Side-chain choices in a minibinder against a DUF1877 protein

The target is a DUF1877 domain-containing protein from Cyanophyceae.

Target sequence: MGMTGNYRRISQEKLTELQNHPELINDFLFPAYEADQISELNGSYLDIDKTWHAIHFLLTGTIASGQPPLENVVMGGTPLGDPENPDFDFGPARFLNPSEVKEVSETISKISKAEFQSRFNPSQLVEAEIYPTLVWERGEAELEYLTNHFLGLVKFFQEAAKNREIVLLYIC

Starting binder sequence: RRIEPPTDEEREEAYAYAYEKVAEVLKKFPDLPDDSIKIMVALYAQQFWEKNYGGYFFFPRRR

A model of the two together, with the target as the first chain:
């Protein structure tokens, strides 16, 4: 439980629909459980669990924000809907257009597993108070978990880029 | 581990902590966008809740 990172591949047509009908956004992001099982199996939905903050930090070197394209993996993009909407405790969902998706895909595809893992420093994560706290002292087990989700993000962005799709990203 | 959501007083405590931590972040990153600030506030409130109360659900469950 806790705060998870979530990603959806969508068409431009779907993005336009959500922009014109913001009241549909919440139901789209939080559909019935069975629908999400189908979307996860076909690769249009990805949940990276509580790994998002550590992945952001390992990619960008900072706890929040950063620079494109690496910031766009977790915390970048354009807000979808009203950022002042109280229904979004963690801020609004954000979207990446196809050119941003392509740039992210190309950039993170060049980061080898070994290079990603070489950035892992438990003392740094503890000092920076990377969420979730108290797990980083576990060392290698946490690194393996982070690595598996990072590789999942690489595959997700590669497929989205291949299909010239929009990516929605949101924390929930 | 605690399953029940925070009381109003516990929420105030967690947010007080979160805003203090965000003030520290803003010294390093004074131009953070509002969306990033909201995420950091939520993050620190959730971290406080997990660390100090063993709680899962600082924020309401999704429906």
């Amino acid at each position: 439980m806790g705060m998870t990172g979530n990603y959806r591949r969508i068409s431009q047509e779907k993005l336009t629909e959500l922009q014109n009908h913001p009241e549909l956004i919440n139901d789209f992001l939080f559909p019935a459980y069975e629908a999400d099982q189908i979307s996860e199996l076909n690769g249009s939905y990805l949940d990276i669990d509580k790994t998002w903050h550590a992945i952001h930090f390992l990619l960008t070197g900072t706890i929040a924000s950063g620079q494109p394209p690496l910031e766009n993996v977790v915390m970048g993009g354009t807000p979808l809907g009203d950022p002042e909407n109280p229904d979004f405790d963690f801020g609004p969902a954000r979207f990446l257009n196809p050119s941003e998706v392509k740039e992210v895909s190309e950039t993170i595809s060049k980061i080898s597993k070994a290079e990603f893992q070489s950035r892992f420093n438990p003392s740094q994560l503890v000092e920076a108070e990377i969420y979730p706290t108290l797990v980083w002292e576990r060392g290698e087990a946490e690194l393996e978990y982070l690595t598996n989700h990072f590789l999942g993000l690489v595959k997700f962005f590669q497929e989205a880029a291949k299909n010239r799709e929009i990516v929605l990203l949101y924390i929930c | 581990r605690r399953i029940e959501p925070p009381t109003d007083e516990e929420r105030e405590e967690a947010y007080a902590y979160a805003y203090e931590k965000v003030a520290e972040v803003l010294k390093k990153f004074p131009d953070l966008p509002d969306d990033s600030i909201k995420i950091m506030v939520a993050l620190y409130a959730q971290q406080f809740w997990e660390k100090n109360y063993g709680g899962y659900f600082f924020f309401p469950r999704r429906r």

Every structure and outcome here is a computed prediction, and none comes from a laboratory measurement.

What happens when the starting binder takes the replacements K21R and Y56F? K21, in helix 1, forms a salt bridge with target E129, and the loop residue Y56 rests against target M1.

Result: The mutant is a poorer predicted binder, so the starting design remains the current lead. Both replacements are chemically conservative, yet no reliable placement emerges to show which one matters.

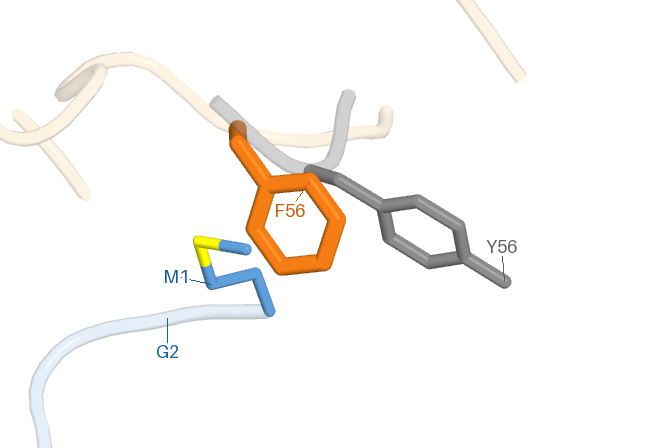
Y56F near target M1 and G2, with the old side chain in gray, the new one in orange and target residues in blue. Here and below, any dashes link polar atoms that lie close in one sampled model; the discussion ignores those that don't recur across predictions.

How does helix 2 respond to K38R, I39R and A42G? K38 hydrogen bonds to the backbone of target P83 and touches G91, I39 lies against target W52 and I171, and A42 meets target F90.

Result: The modelled interface deteriorates. R38 adds backbone hydrogen bonds to target N85 and F88, but R39 sits near the positive target R94, and G42 hardly reaches F90. Charge repulsion and lost hydrophobic packing probably outweigh the new bonds.

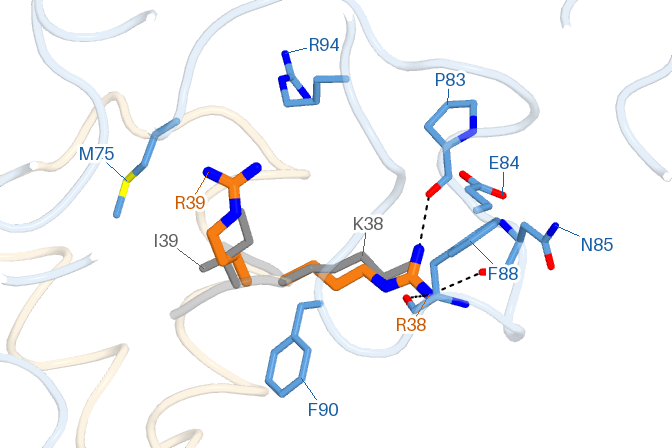
K38R and I39R among target P83, N85, F88, F90 and R94.

What does Q47Y do on its own? Q47, in helix 2, hydrogen bonds to the backbone of target E129 and fits against target Y131 and T133.

Result: This is a far poorer predicted binder, and its position on the target is uncertain. One plausible reading is that the site has no room for an aromatic ring.

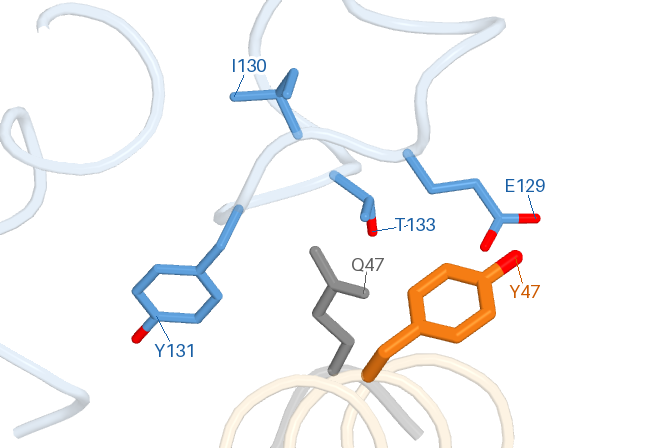
Q47Y beside target E129, I130, Y131 and T133.

And R62L, in the binder's C-terminal loop? The arginine lies against target F30.

Result: The modelled interface deteriorates sharply, leaving no trustworthy pose. Leucine might seem a natural partner for phenylalanine, so arginine's reach or charge may matter, but the old contact alone does not explain so large a loss.

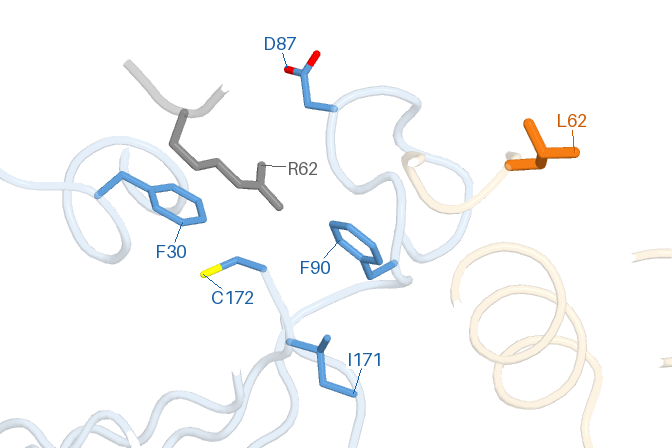
R62L, overlaid on the earlier design's pose, with target F30, D87 and F90.

What follows from D35Y, near the start of helix 2? The aspartate touches target P92.

Result: The mutant is a far better predicted binder and becomes the current lead. Y35 hydrogen bonds to the backbone of target M75 and G77 and nestles against G76, P79, P92 and R94. Its ring probably suits the proline surfaces, while its hydroxyl can reach exposed backbone. Elsewhere, binder F29, P60 and R61 pick up target T62, M1 and N26, respectively.

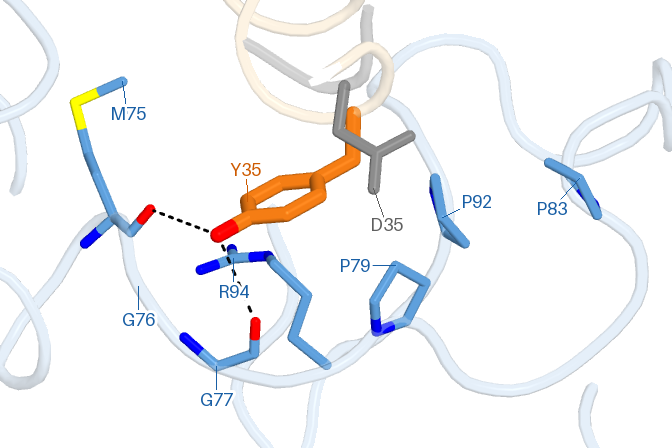
D35Y with target M75, G76, G77, P79, P92 and R94.

What if the current lead now takes F29N and Y35L? F29, in the loop between the helices, covers target T62 and S65, while Y35 holds the contacts just described.

Result: A poorer predicted binder emerges. N29 has no lasting partner, and L35 keeps only target R94. New contacts from binder S36 to target A64 and from K38 to target E84 apparently cannot make up for removing both rings.

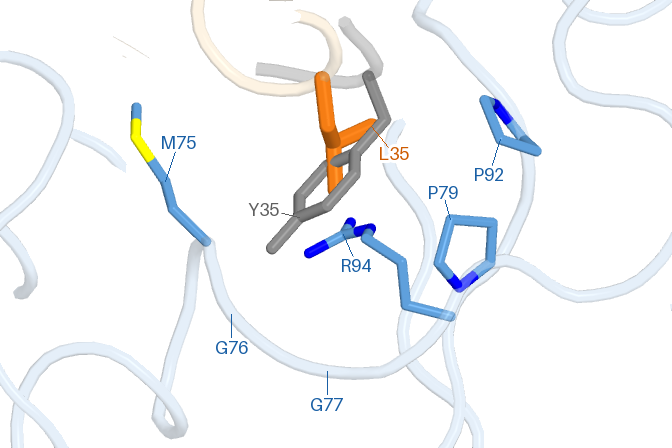
Y35L near target M75, G77, P79, P92 and R94.

How do S36M and Q47N fare together in helix 2? S36 only grazes target M75, while Q47 bonds to the backbone of target E129 and touches T133.

Result: The modelled interface improves, and both replacements carry forward. M36 lies against target S65, E71 and M75. N47 keeps the backbone bond and touches target Y131 as well as T133, and binder Y17 gains a hydrogen bond to E129. Methionine plausibly fills space that serine leaves empty, though the credit cannot be divided.

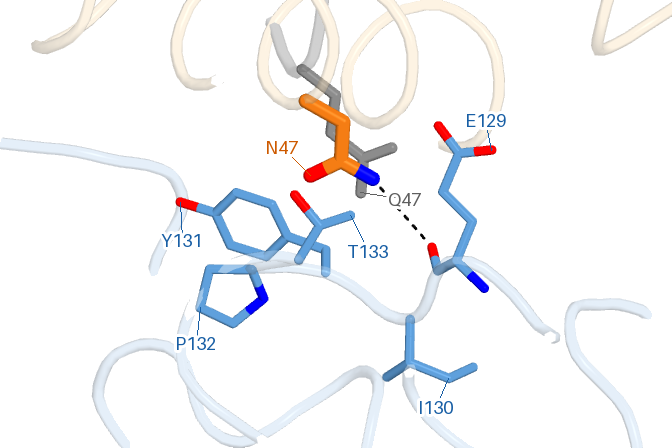
Q47N alongside target E129, Y131, P132 and T133.

What comes of F29Q with Y35I? F29 now spans target T62, A64 and S65. Y35 bonds to the backbone of target M75 and leans on P79, P92 and R94.

Result: This pair gives a poorer predicted binder. Q29 merely brushes its patch, and I35 retains target P92 and R94 but loses P79 and the hydrogen bond. A short, branched side chain seems unable to supply tyrosine's reach and polar tip, although F29Q may share the blame.

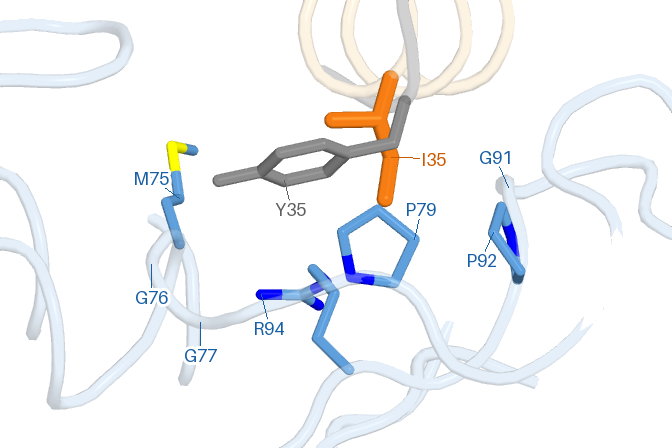
Y35I with target M75, P79, P92 and R94.

What about Q46F, N47M and K51D, toward the end of helix 2? Q46 touches target M3 and Y131, N47 bonds to the target E129 backbone beside Y131 and T133, and K51 skims target E129 and T133.

Result: The modelled interface deteriorates. F46 adds target G2, M47 touches E129 and Y131 without the hydrogen bond, and D51 stays marginal. Binder Y17 also loses its bond to E129. Trading these polar links for nonpolar bulk may be the cost.

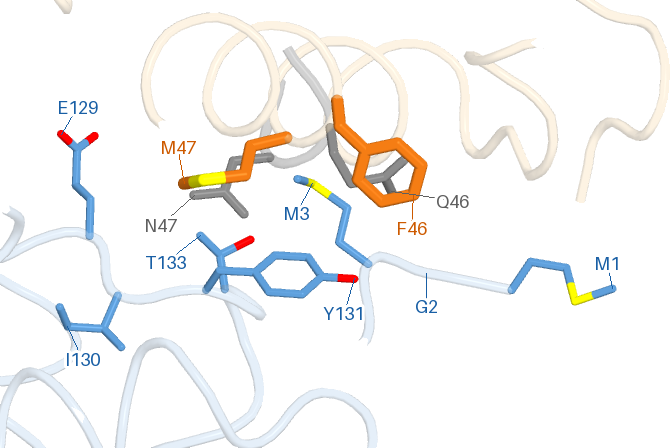
N47M and Q46F among target G2, M3, E129, Y131 and T133.

How does the C-terminal loop respond to F58Y and R61E? F58 rests on target F90, and R61 forms a salt bridge with target D89.

Result: Predicted binding is about the same, and the current lead stays. Neither new residue holds a steady contact, but binder F59 takes over at target F90, which may offset the losses.

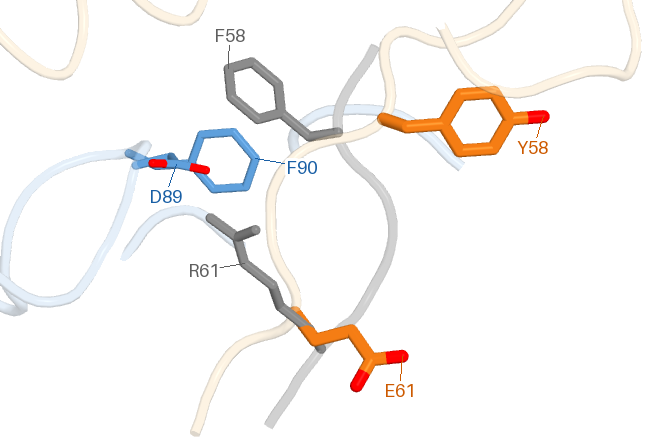
R61E and F58Y near target D89 and F90.

And if F58Y is paired with M40L instead? F58 contacts target F90, while M40, in helix 2, lies against target I63 and A64.

Result: The mutant is a poorer predicted binder. Y58 again lacks a stable partner, L40 keeps only A64, and binder F29 loses target A64 and S65. Since F58Y is tolerated alongside R61E, suspicion falls on leucine's branched shape, though M40L is not tested alone.

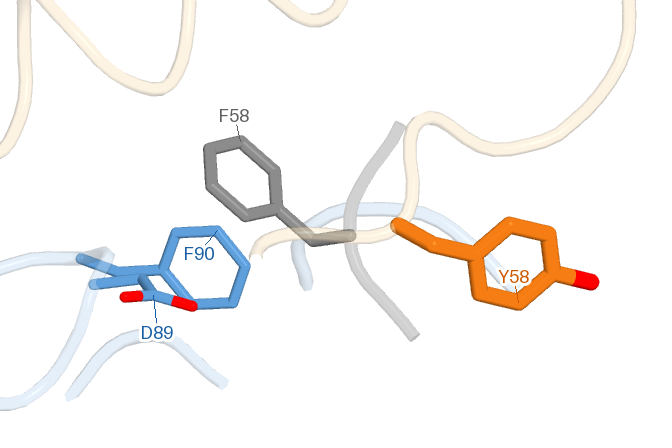
F58Y beside target D89 and F90.

What do Y17T, A42L and L43H do together? Y17, in helix 1, hydrogen bonds to target E129. In helix 2, A42 touches target M3 and F90, and L43 sits among target M3, W52, H53 and Y131.

Result: The modelled interface deteriorates greatly. T17 lets go of the target, and L42 keeps only F90. H43 hydrogen bonds to target H53 and the E129 backbone but gives up M3 and W52. A polar ring may suit this largely hydrophobic site badly, and the other replacements could add to the damage.

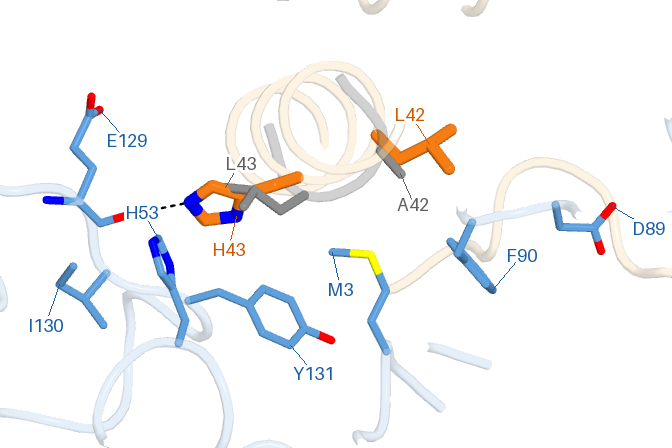
L43H and A42L with target M3, H53, F90, E129 and Y131.

How does helix 2 fare with Y35Q, K38Q and I39M? Y35 bonds to the target M75 backbone amid P79, P92 and R94, K38 touches target G91, and I39 meets target W52 and I171.

Result: It gives a poorer predicted binder. Q35 keeps the same packing partners and bonds to the target G77 backbone instead, Q38 keeps G91, and M39 adds target M75 and R94. These contacts do not explain the decline, though it fits a preference for a ring at position 35.

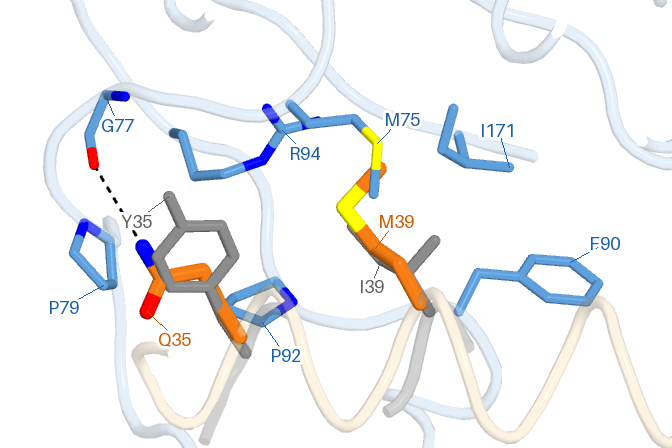
Y35Q and I39M among target M75, G77, P79, P92, R94 and I171.

What is the effect of Y56D and P60G in the C-terminal loop? Y56 lies against target M1 and G2, while P60 has no consistent partner.

Result: The modelled interface holds roughly level, and neither replacement is kept. D56 makes only glancing contact with M1 and G2, and G60 stays free, suggesting that this tyrosine ring is dispensable.

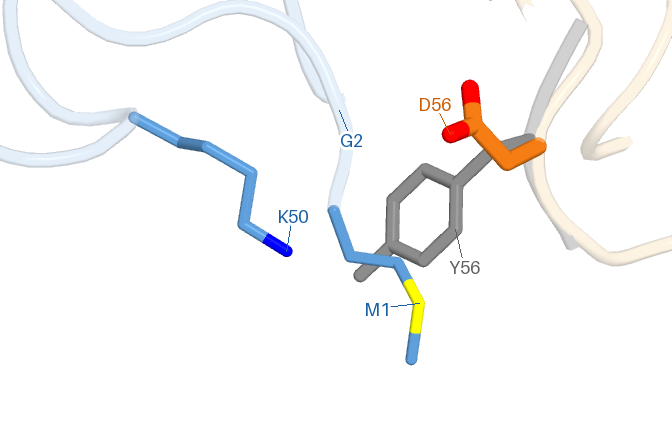
Y56D near target M1, G2 and K50.

What if Y56D comes with M36K? Y56 again starts against target M1 and G2, and M36 against target S65, E71 and M75.

Result: Predicted binding is essentially unchanged, so the current lead stands. K36 keeps M75, forms a salt bridge with target E71 and bonds to the A64 backbone. D56 touches M1 and bonds to the G2 backbone. Lysine's long chain can apparently stand in for methionine.

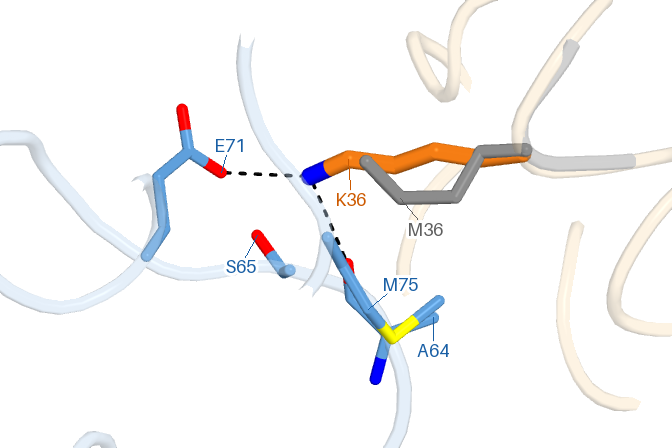
M36K with target A64, S65, E71 and M75.

What happens with K21D, L32I and K38V? K21 pairs with target E129, L32 in the connecting loop touches target A64 and S65, and K38 rests on target G91.

Result: The mutant is a far poorer predicted binder, with no dependable pose to inspect. Placing a negative charge opposite E129 is a likely cause, but the two branched replacements may also contribute.

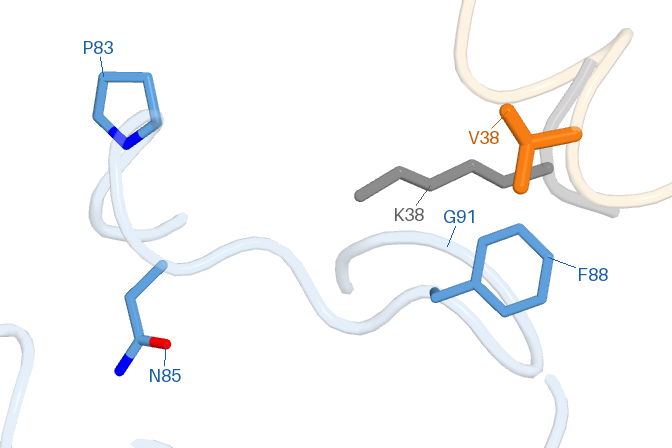
K38V beside target P83, N85, F88 and G91.

How do N47S, Y56D and F57N combine? N47 bonds to the target E129 backbone and touches Y131 and T133, Y56 covers target M1 and G2, and its loop neighbor F57 has no steady partner.

Result: The modelled interface improves, and all three enter the current lead. S47 and N57 only brush the target. D56 keeps M1, makes a backbone-to-backbone hydrogen bond with G2 and forms a salt bridge with target K50. Binder E50 gains a hydrogen bond to target Y131, and F59 settles on target D89 and F90, while M40 and F58 lose contacts. Because the earlier Y56D mutants show no gain, the benefit may depend on the accompanying replacements.

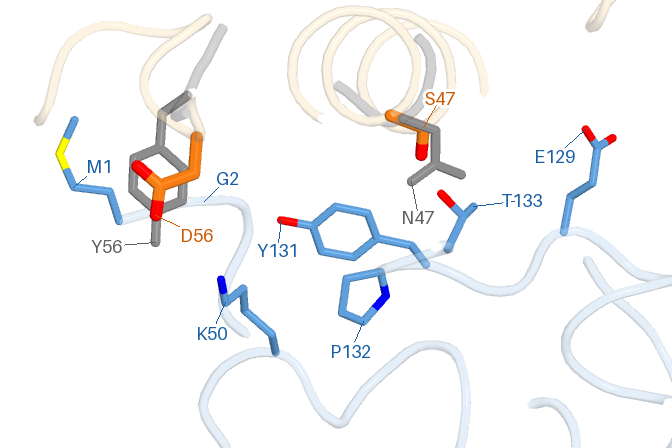
Y56D and N47S with target M1, G2, K50, E129, Y131 and T133.

What follows from D34P, Y35D and D56Y? D34, at the start of helix 2, has no regular contact. Y35 engages target M75, P79, P92 and R94, and D56 engages target M1, G2 and K50.

Result: The modelled interface deteriorates severely. P34 scarcely reaches target E84, D35 keeps only P92, and Y56 keeps only M1. Given the large effect of D35Y alone, reversing it probably explains much of the drop.

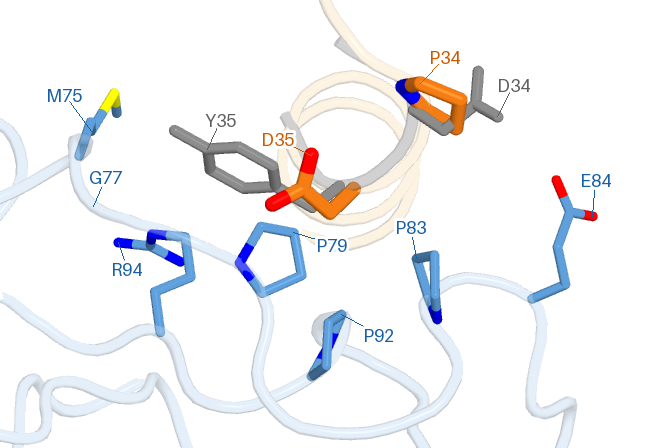
Y35D and D34P near target M75, P79, E84, P92 and R94.

The best design overall carries D35Y, S36M, Q47S, Y56D and F57N. It is a far better predicted binder than the start, and its interface is modelled with confidence.

Final binder sequence: RRIEPPTDEEREEAYAYAYEKVAEVLKKFPDLPDYMIKIMVALYAQSFWEKNYGGDNFFPRRR

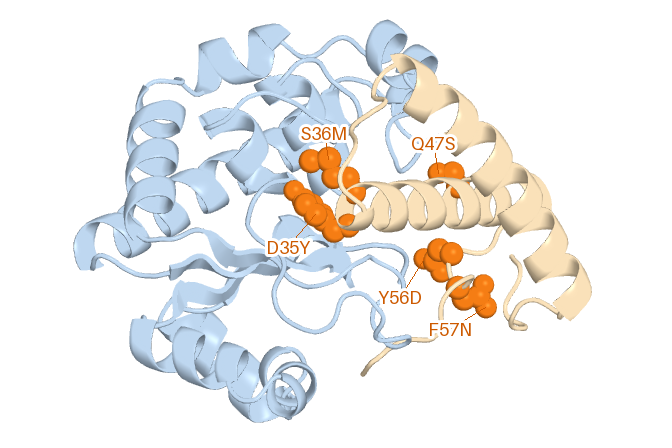
The whole final complex, with the target in pale blue, the binder in pale orange and side chains that differ from the start as orange spheres.

The predictions favor an interface carried by helix 2. The clearest preference is tyrosine at binder position 35, which lies against target P79, P92 and R94 and bonds to the M75 backbone. Beside it, position 36 suits a long side chain, methionine or lysine, that reaches target E71 and M75. Nonpolar I39 and L43 and a small A42 cover the target surface formed by M3, W52, F90, Y131 and I171. Position 47 does best when small and polar, with binder Q46 and E50 engaging target Y131.

Around that helix, the predictions favor K21 opposite target E129, F29 and L32 against the target loop from T62 to S65, and R62 against target F30. Aspartate at 56 can pair with target K50 in the company of S47 and N57.

Single replacements argue against aspartate at 35, tyrosine at 47 and leucine at 62. Combined replacements argue, less certainly, against placing like charges near target R94 or E129, removing the ring at 29 and making position 43 polar. In these models, extra hydrogen bonds generally fail to rescue a mutant that gives up the central hydrophobic packing.